# Nanobody mutations against a bacterial AraC-type arabinose-binding/dimerisation domain

Target sequence: MQTASIFQNVTFQDKKPKMDLLLETNGSKEYRLAFAEGQYLKEHTTAASIIVEIVEGNIDFGVNGSKISLTKGMLVTLEPNVPHDLFAITQSIVRLSIHKKD

Starting nanobody sequence: QVQLVESGGGLVQAGGSLRLSCAASGRINDNYAMAWFRQAPGKEREFVAAVDYDGDTDYADSVKGRFTISRDNAKNTVFLQMNSLKPEDTAVYYCAAVFHFDVARDLDVLPYWGQGTQVTVSS

Predicted starting complex, target first:
Amino acid sequence: MQTASIFQNVTFQDKKPKMDLLLETNGSKEYRLAFAEGQYLKEHTTAASIIVEIVEGNIDFGVNGSKISLTKGMLVTLEPNVPHDLFAITQSIVRLSIHKKD
Amino acid sequence: QVQLVESGGGLVQAGGSLRLSCAASGRINDNYAMAWFRQAPGKEREFVAAVDYDGDTDYADSVKGRFTISRDNAKNTVFLQMNSLKPEDTAVYYCAAVFHFDVARDLDVLPYWGQGTQVTVSS
Repeated sequence: MQTASIFQNVTFQDKKPKMDLLLETNGSKEYRLAFAEGQYLKEHTTAASIIVEIVEGNIDFGVNGSKISLTKGMLVTLEPNVPHDLFAITQSIVRLSIHKKD
Repeated sequence: QVQLVESGGGLVQAGGSLRLSCAASGRINDNYAMAWFRQAPGKEREFVAAVDYDGDTDYADSVKGRFTISRDNAKNTVFLQMNSLKPEDTAVYYCAAVFHFDVARDLDVLPYWGQGTQVTVSS
């Protein structure tokens, strides 16, 4: 059994949100993204499907030319290779679940 | 979309040097890290080195001190200078790009890969 705390040992970095691996299973990798207010993870894709959960704070989530304000407890799922971005309106903690293929 | 094209591979004697290049094109921005991986026959693909937009680097222990990664942000090109080459460095070398330097070692999350370039180091 492996455990992790999404709130313990949170660190922030100056330019980009801090991304840490919390847990890994056979089916997924579970990351924490720690955003300082105003940090921007610019448009990108992932190779696998993802779930984005706002654990704390407020993220302006961009996809397909639209923006969605996400707050605590909200989840978004995206298929592989869908371009998206995240902007931290306030200091935010985001859990990113990246599915493994196979 | 991001496209990656490697060049500079070849045959070299042990103790020699090679310089690999990888040109990136498409929708790439300053959050992207660039990395090199390699895969020897019968082995798993393994991390070699990574560099972020600001020049921070990370190296596998097996190449530290011999290989240098660098990037030219104006040309979206990453380089791998390989010195003091050993037969064990023989592999197909792959360029990769990922949206965040903190996960540049994580093979499972890298969405963009080049086709690979062969490096062969003879005894």

Numbering is sequential along each chain, rather than an antibody scheme. The site spans target strand residues, including M19, K29, Y31, L41, L96 and I98, and loops carrying K15, K16 and K42 through A48. The nanobody meets it with its three binding loops, CDR1, CDR2 and CDR3, and every mutation is in the nanobody. All structures and effects here are computed, with no experimental confirmation.

## R27→Y, D52→F, Y112→Q

What do R27→Y in CDR1, D52→F in CDR2 and Y112→Q in CDR3 do to the starting design?

Result: Computed binding goes down sharply. The aromatic replacements cannot make the salt bridges from R27 to target E43 and D52 to target K16, and Y112's hydrogen bond to target T45 is also at stake. No reliable pose emerges to separate these effects.

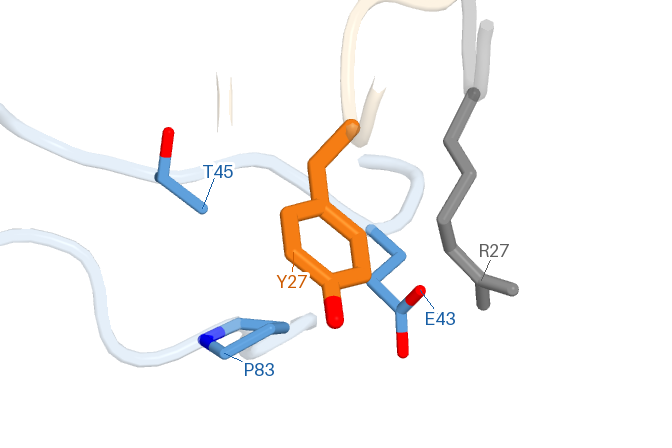
R27→Y near target E43 and T45, with the old side chain gray, the new one orange and target residues blue. In every panel, a dashed line is a polar contact in that particular model; the text follows the consensus of the predictions, so the two can differ.

## R27→K, D54→M, H100→K

How do R27→K, D54→M in CDR2 and H100→K in CDR3 fare?

Result: A large predicted loss, with an uncertain pose. Methionine cannot replace D54's salt bridge to target K15. H100 touches target M19 and hydrogen-bonds to the target P17 backbone, and lysine there may sit poorly so near target K16.

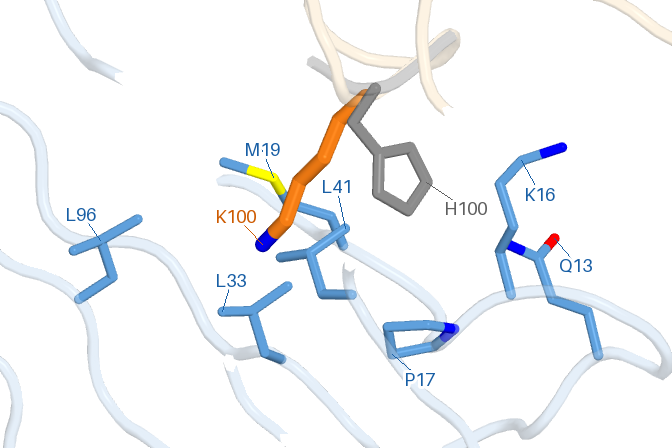
H100→K laid onto the earlier pose, with target K16, P17 and M19.

## D102→P, V109→I, Y112→M

What follows from D102→P, V109→I and Y112→M, all in CDR3?

Result: They are predicted to destabilize the complex greatly, leaving no dependable pose. Proline lacks both a charge and a backbone NH, so it may disrupt D102's bonds to target Q13, K18 and M19. Isoleucine also adds bulk where V109 meets target Y31 and I98.

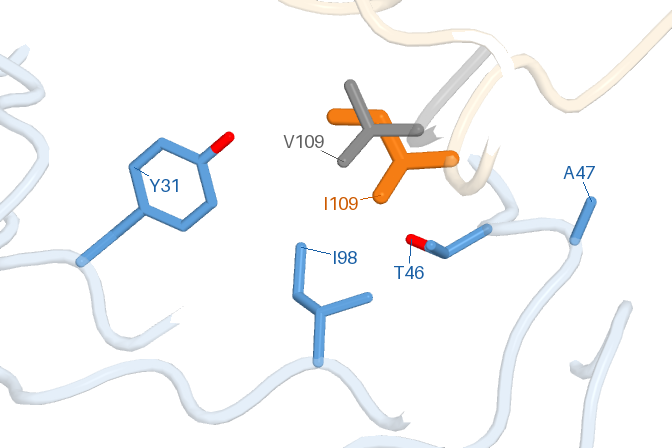
V109→I beside target Y31 and I98.

## N29→W, H100→F

What happens with N29→W in CDR1 and H100→F?

Result: The pair is predicted to weaken binding. F100 reaches target M19, L41 and L96 but gives up the hydrogen bond to target P17. The pose shifts, and nanobody positions 29 and 31 both lose hold of target K42, which may outweigh the added hydrophobic contact.

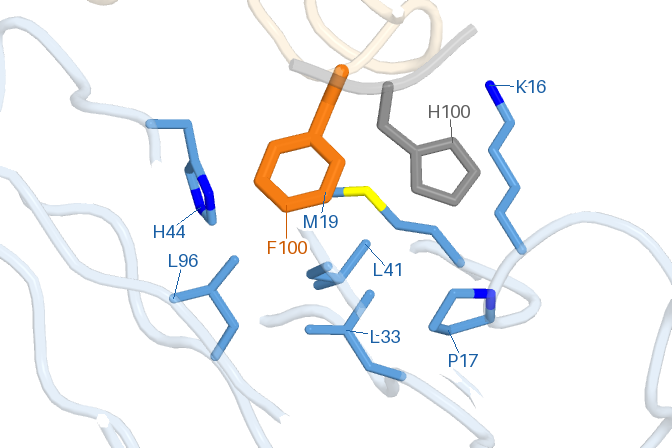
H100→F among target P17, M19, L41 and L96.

## D54→A, D108→S

What is the effect of D54→A with D108→S in CDR3?

Result: Computed binding goes down. A54 loses the salt bridge to target K15, and S108 reduces the one with target K29 to a hydrogen bond. Removing a negative charge near target E24 apparently does not compensate.

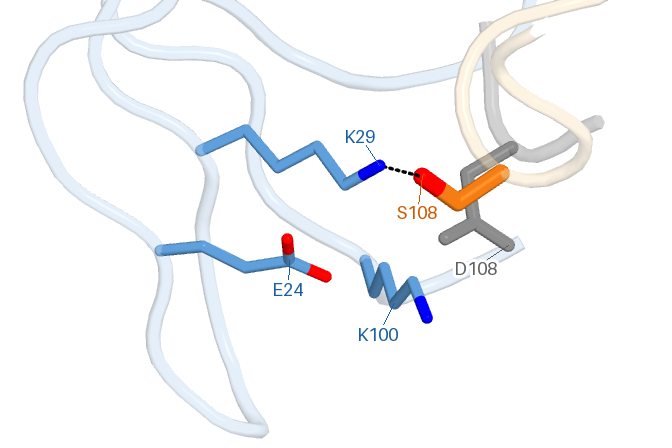
D108→S near target E24 and K29.

## N29→L, Y32→N

How does CDR1 respond to N29→L and Y32→N?

Result: Predicted binding is about unchanged. The old contacts with target K42, E43 and H44 lapse at these positions, as do the neighboring salt bridges. Nanobody D30, N31 and Y53 find new contacts with target K42 and E43, perhaps offsetting the losses.

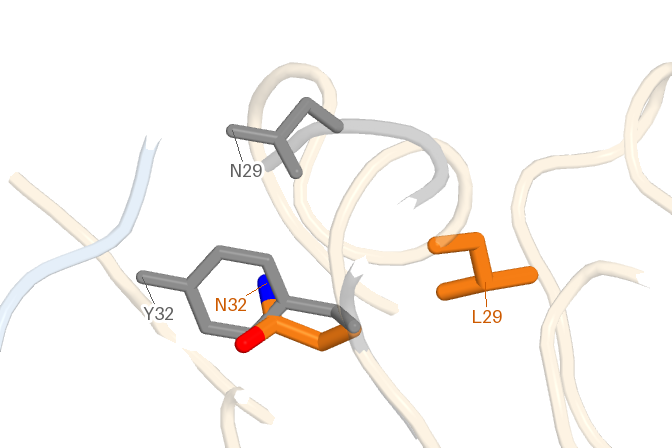
N29→L and Y32→N, with the old binder laid onto the new pose and no target residue close enough to draw.

## Y32→L, D54→N, D102→N

What comes of combining Y32→L, D54→N and D102→N?

Result: The predicted loss is large. L32 no longer rests on target H44, and N54 releases target K15. N102 keeps its hold on target M19 but loses target Q13 and K18. The asparagines preserve shape without charge, though their cost cannot be separated from that of losing the ring.

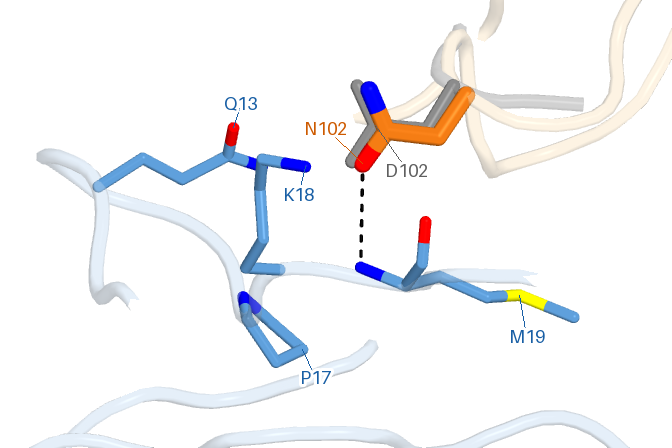
D102→N beside target Q13, K18 and M19.

## Y32→F, F99→L

How does Y32→F fare alongside F99→L in CDR3?

Result: Computed binding drops steeply. F99 spans target M19, L41, H44 and T46, whereas leucine reaches only L41 and H44, suggesting an underfilled hydrophobic patch. F32 leaves target H44 and just grazes target E43.

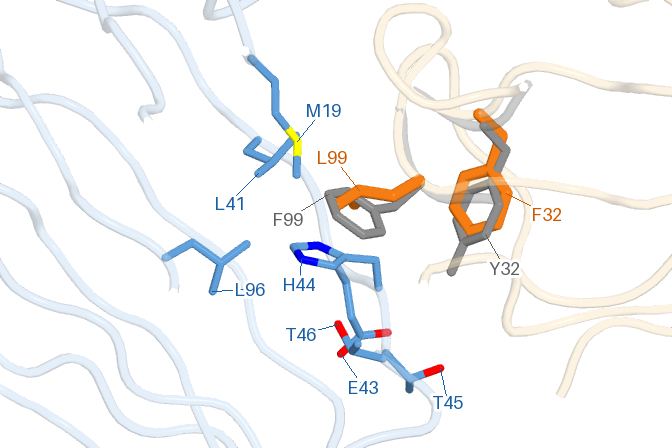
F99→L and Y32→F with target M19, L41, E43 and H44.

## N31→S, H100→G, V109→F

What do N31→S in CDR1, H100→G and V109→F do together?

Result: They are predicted to weaken binding severely, and the pose is unresolved. Serine may fall short of N31's hydrogen bond to the target K42 backbone. Glycine removes the ring against target M19, while phenylalanine may crowd target Y31 and I98.

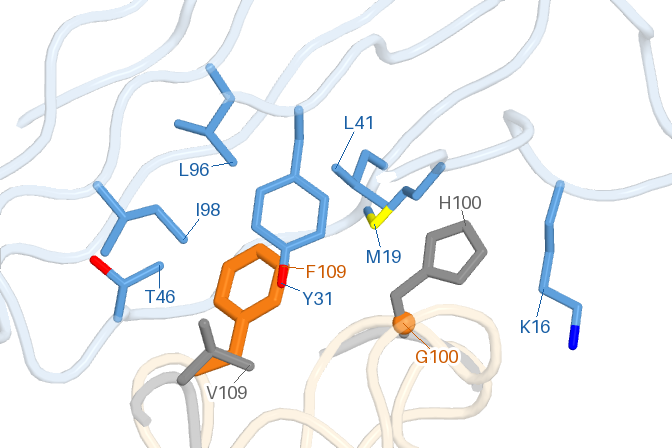
V109→F and H100→G with target M19, Y31 and I98.

## R27→K, F99→V, D102→S

What happens with R27→K, F99→V and D102→S?

Result: The set is predicted to destabilize the complex. K27 keeps the salt bridge to target E43, and S102 holds target M19 while losing target Q13 and K18. V99 touches only target H44, again suggesting that a smaller side chain leaves this patch underfilled.

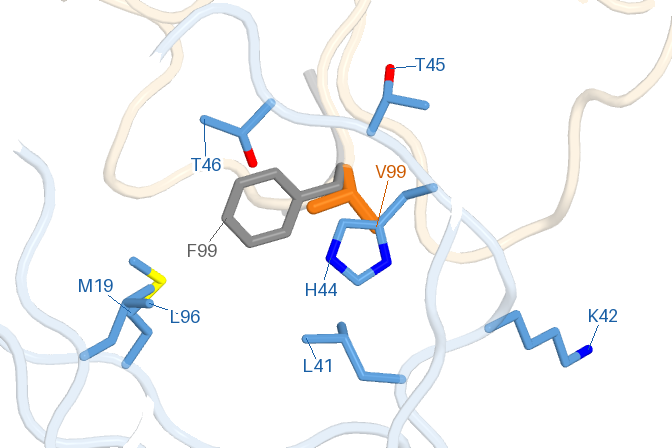
F99→V with target M19, L41, H44 and T46.

## Y32→F, P111→S

What is the effect of Y32→F with P111→S in CDR3?

Result: A predicted gain, making this the best design so far, and both mutations carry forward. F32 retains contact with target H44 without a hydroxyl. S111 trades proline's contact with target A47 for a hydrogen bond to the target T45 backbone, a plausible source of the gain. The earlier loss involving Y32→F now points more toward F99→L.

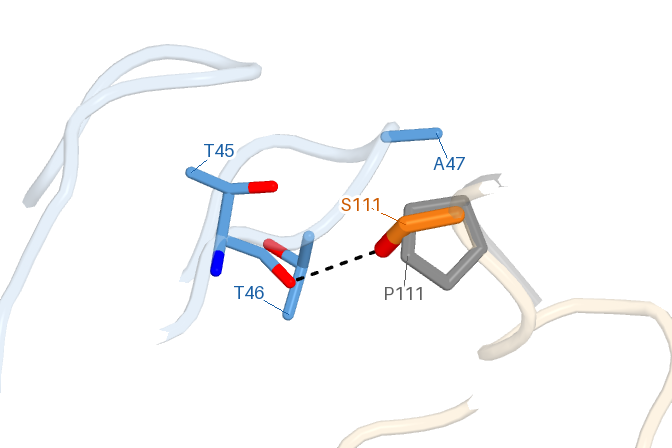
P111→S beside target T45, T46 and A47.

## F32→W, D54→V, S111→D

How do F32→W, D54→V and S111→D compare with the best design so far?

Result: Computed binding falls a long way. W32 still meets target H44, but V54 loses the salt bridge to target K15, and R27 loses its own to target E43. D111 moves from the backbone of target T45 to that of A47, possibly a poorer setting for a charge.

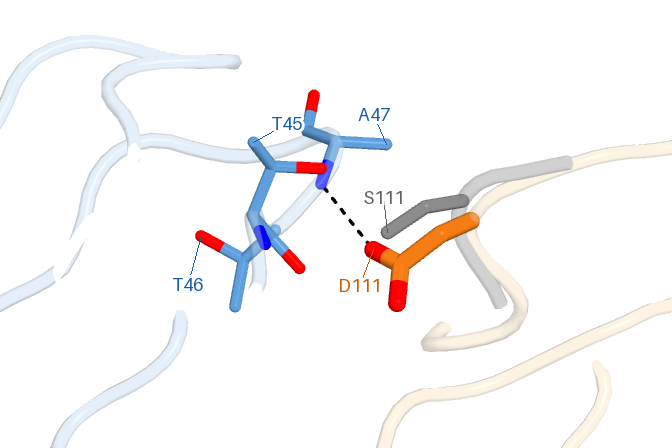
S111→D beside target T45, T46 and A47.

## L110→F, S111→T

What follows from the neighboring CDR3 mutations L110→F and S111→T?

Result: A large predicted loss, with no trustworthy pose. L110 has no lasting target contact, and threonine keeps the hydroxyl of S111, so contacts do not explain this. Added bulk might disturb the loop's shape.

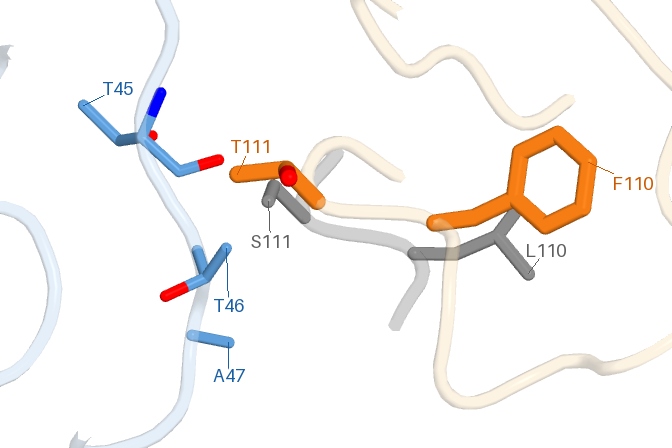
S111→T and L110→F laid onto the earlier pose, with target T45, T46 and A47.

## N31→S, S111→P

What happens when N31→S accompanies the reversion S111→P?

Result: The pair is predicted to destabilize the complex strongly. S31 only brushes target Y40 and K42, and P111 lies against target T46 and A47. Hydrogen bonds to the backbone of target K42 and T45 disappear, suggesting that this loop needs polar partners.

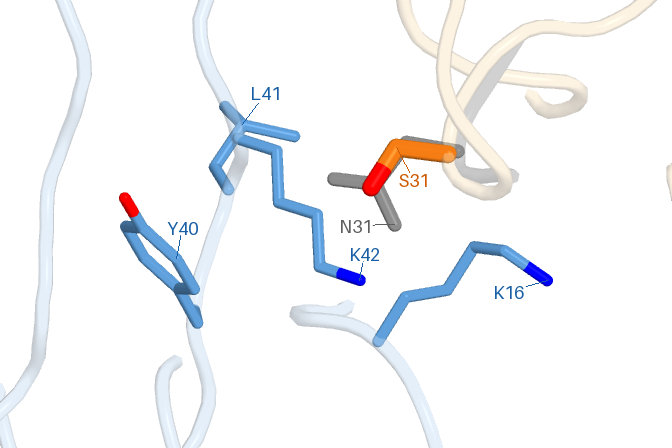
N31→S near target Y40, L41 and K42.

## D52→A, F99→R, D108→L

How do D52→A, F99→R and D108→L fare?

Result: Computed binding goes down heavily, and the pose is unreliable. Alanine and leucine cannot form the salt bridges to target K16 and K29. Arginine brings charge to the hydrophobic patch around target M19 and L41, probably another cost.

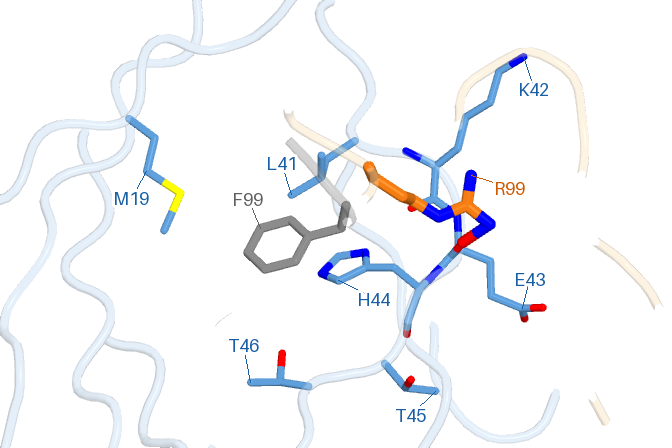
F99→R with target M19, L41 and H44.

## D102→S, V109→A

What do D102→S and V109→A do to the best design so far?

Result: They are predicted to strengthen binding, and both are kept. S102 retains its packing and hydrogen bond with target M19, dropping target Q13. A109 leaves target Y31 and touches the target only lightly. Nanobody D108 moves away from the like charge of target E24 and pairs backbone to backbone with target A47 and A48. The smaller alanine may permit this rearrangement, though the trial does not isolate it. R27's salt bridge to target E43 is lost, so it appears dispensable.

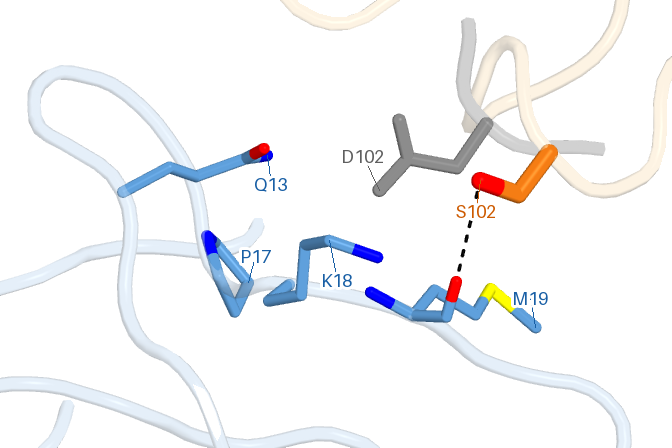
D102→S beside target Q13, K18 and M19.

## F99→Y, S102→T, S111→D

What comes of F99→Y, S102→T and S111→D?

Result: The predicted loss is severe, with no settled pose. F99 now also reaches target L96 and I98, a nonpolar setting that may not suit tyrosine's hydroxyl. Threonine adds a branch beside target M19, and aspartate cannot donate serine's side-chain hydrogen bond to target T45.

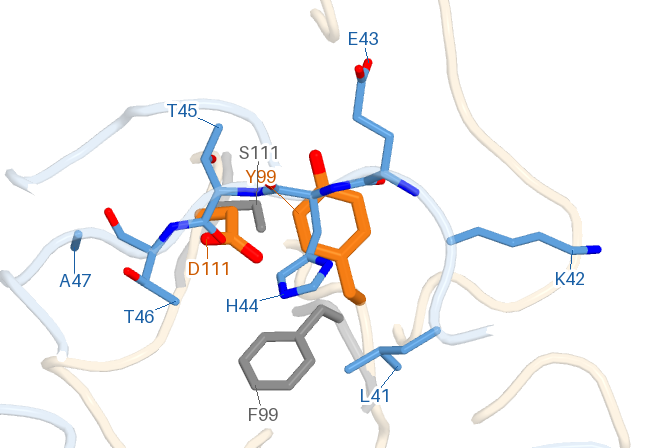
F99→Y and S111→D laid onto the earlier pose, with target L41, H44 and T45.

## D30→N, F99→W

What is the effect of D30→N in CDR1 with F99→W?

Result: Computed binding holds about level, and neither is kept. N30 turns the salt bridge with target K42 into a hydrogen bond. W99 covers target M19, L41, H44 and L96 but misses T46 and I98, suggesting that a larger ring is tolerated.

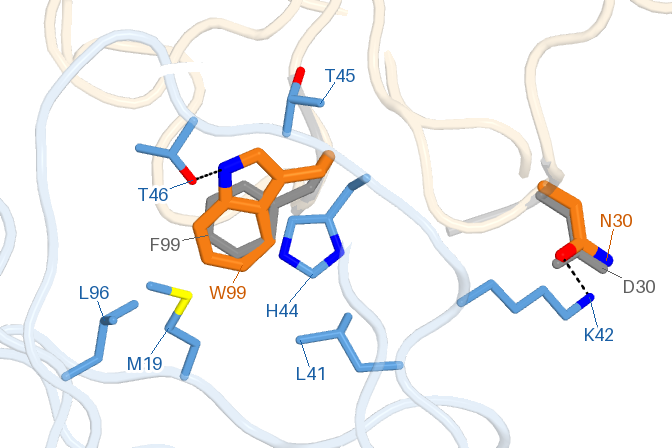
F99→W and D30→N with target M19, L41, K42 and H44.

## F101→L, D106→N, L110→I

How does CDR3 respond to F101→L, D106→N and L110→I?

Result: Computed binding goes up, and all three are kept. N106 gives up the salt bridge to target K29 but still hydrogen-bonds to target Y31. I110 preserves backbone pairing with target A47, and position 101 has no regular target contact before or after. Nanobody D54 adds a salt bridge to target K16, but the contacts do not show which mutation helps.

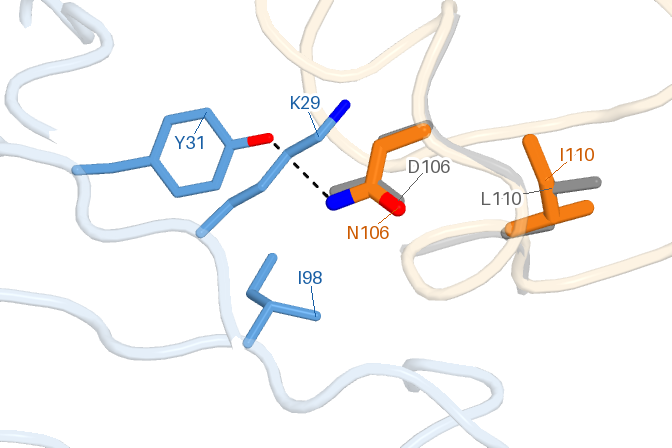
D106→N and L110→I with target K29, Y31 and I98.

## What this target wants from a binder

The overall best design carries Y32→F, F101→L, D102→S, D106→N, V109→A, L110→I and P111→S. It has a confidently modelled interface and is predicted to bind far better than the start.

Final nanobody sequence: QVQLVESGGGLVQAGGSLRLSCAASGRINDNFAMAWFRQAPGKEREFVAAVDYDGDTDYADSVKGRFTISRDNAKNTVFLQMNSLKPEDTAVYYCAAVFHLSVARNLDAISYWGQGTQVTVSS

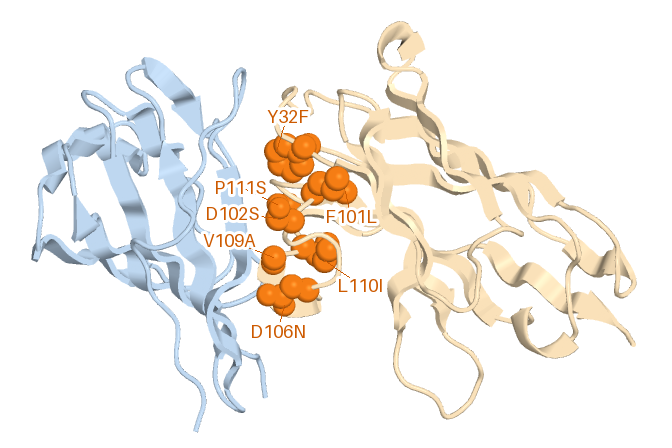
The final complex, with the target pale blue, the binder pale orange and side chains that differ from the start as orange spheres.

The predictions favor a large, hydrophobic ring at nanobody position 99, phenylalanine or possibly tryptophan, over target M19, L41, H44 and L96. Nanobody H100, S102 and V103 surround target M19, while F32 rests on target H44 and N106 hydrogen-bonds to target Y31.

They also favor hydrogen bonds to the target's backbone: from nanobody N31 to K42, from S111 to T45, and from the main chain of D108 and I110 to A47 and A48. A small residue at 109 accompanies this fit. Acidic D52 and D54 suit target K15 and K16, whereas charge at nanobody 102 and 106 appears unnecessary.

The predictions discourage smaller or more polar side chains at 99, neutralizing the CDR2 aspartates, shortening N31, and replacing H100 or S111. Because mutations are always tested in groups, these preferences remain inferences.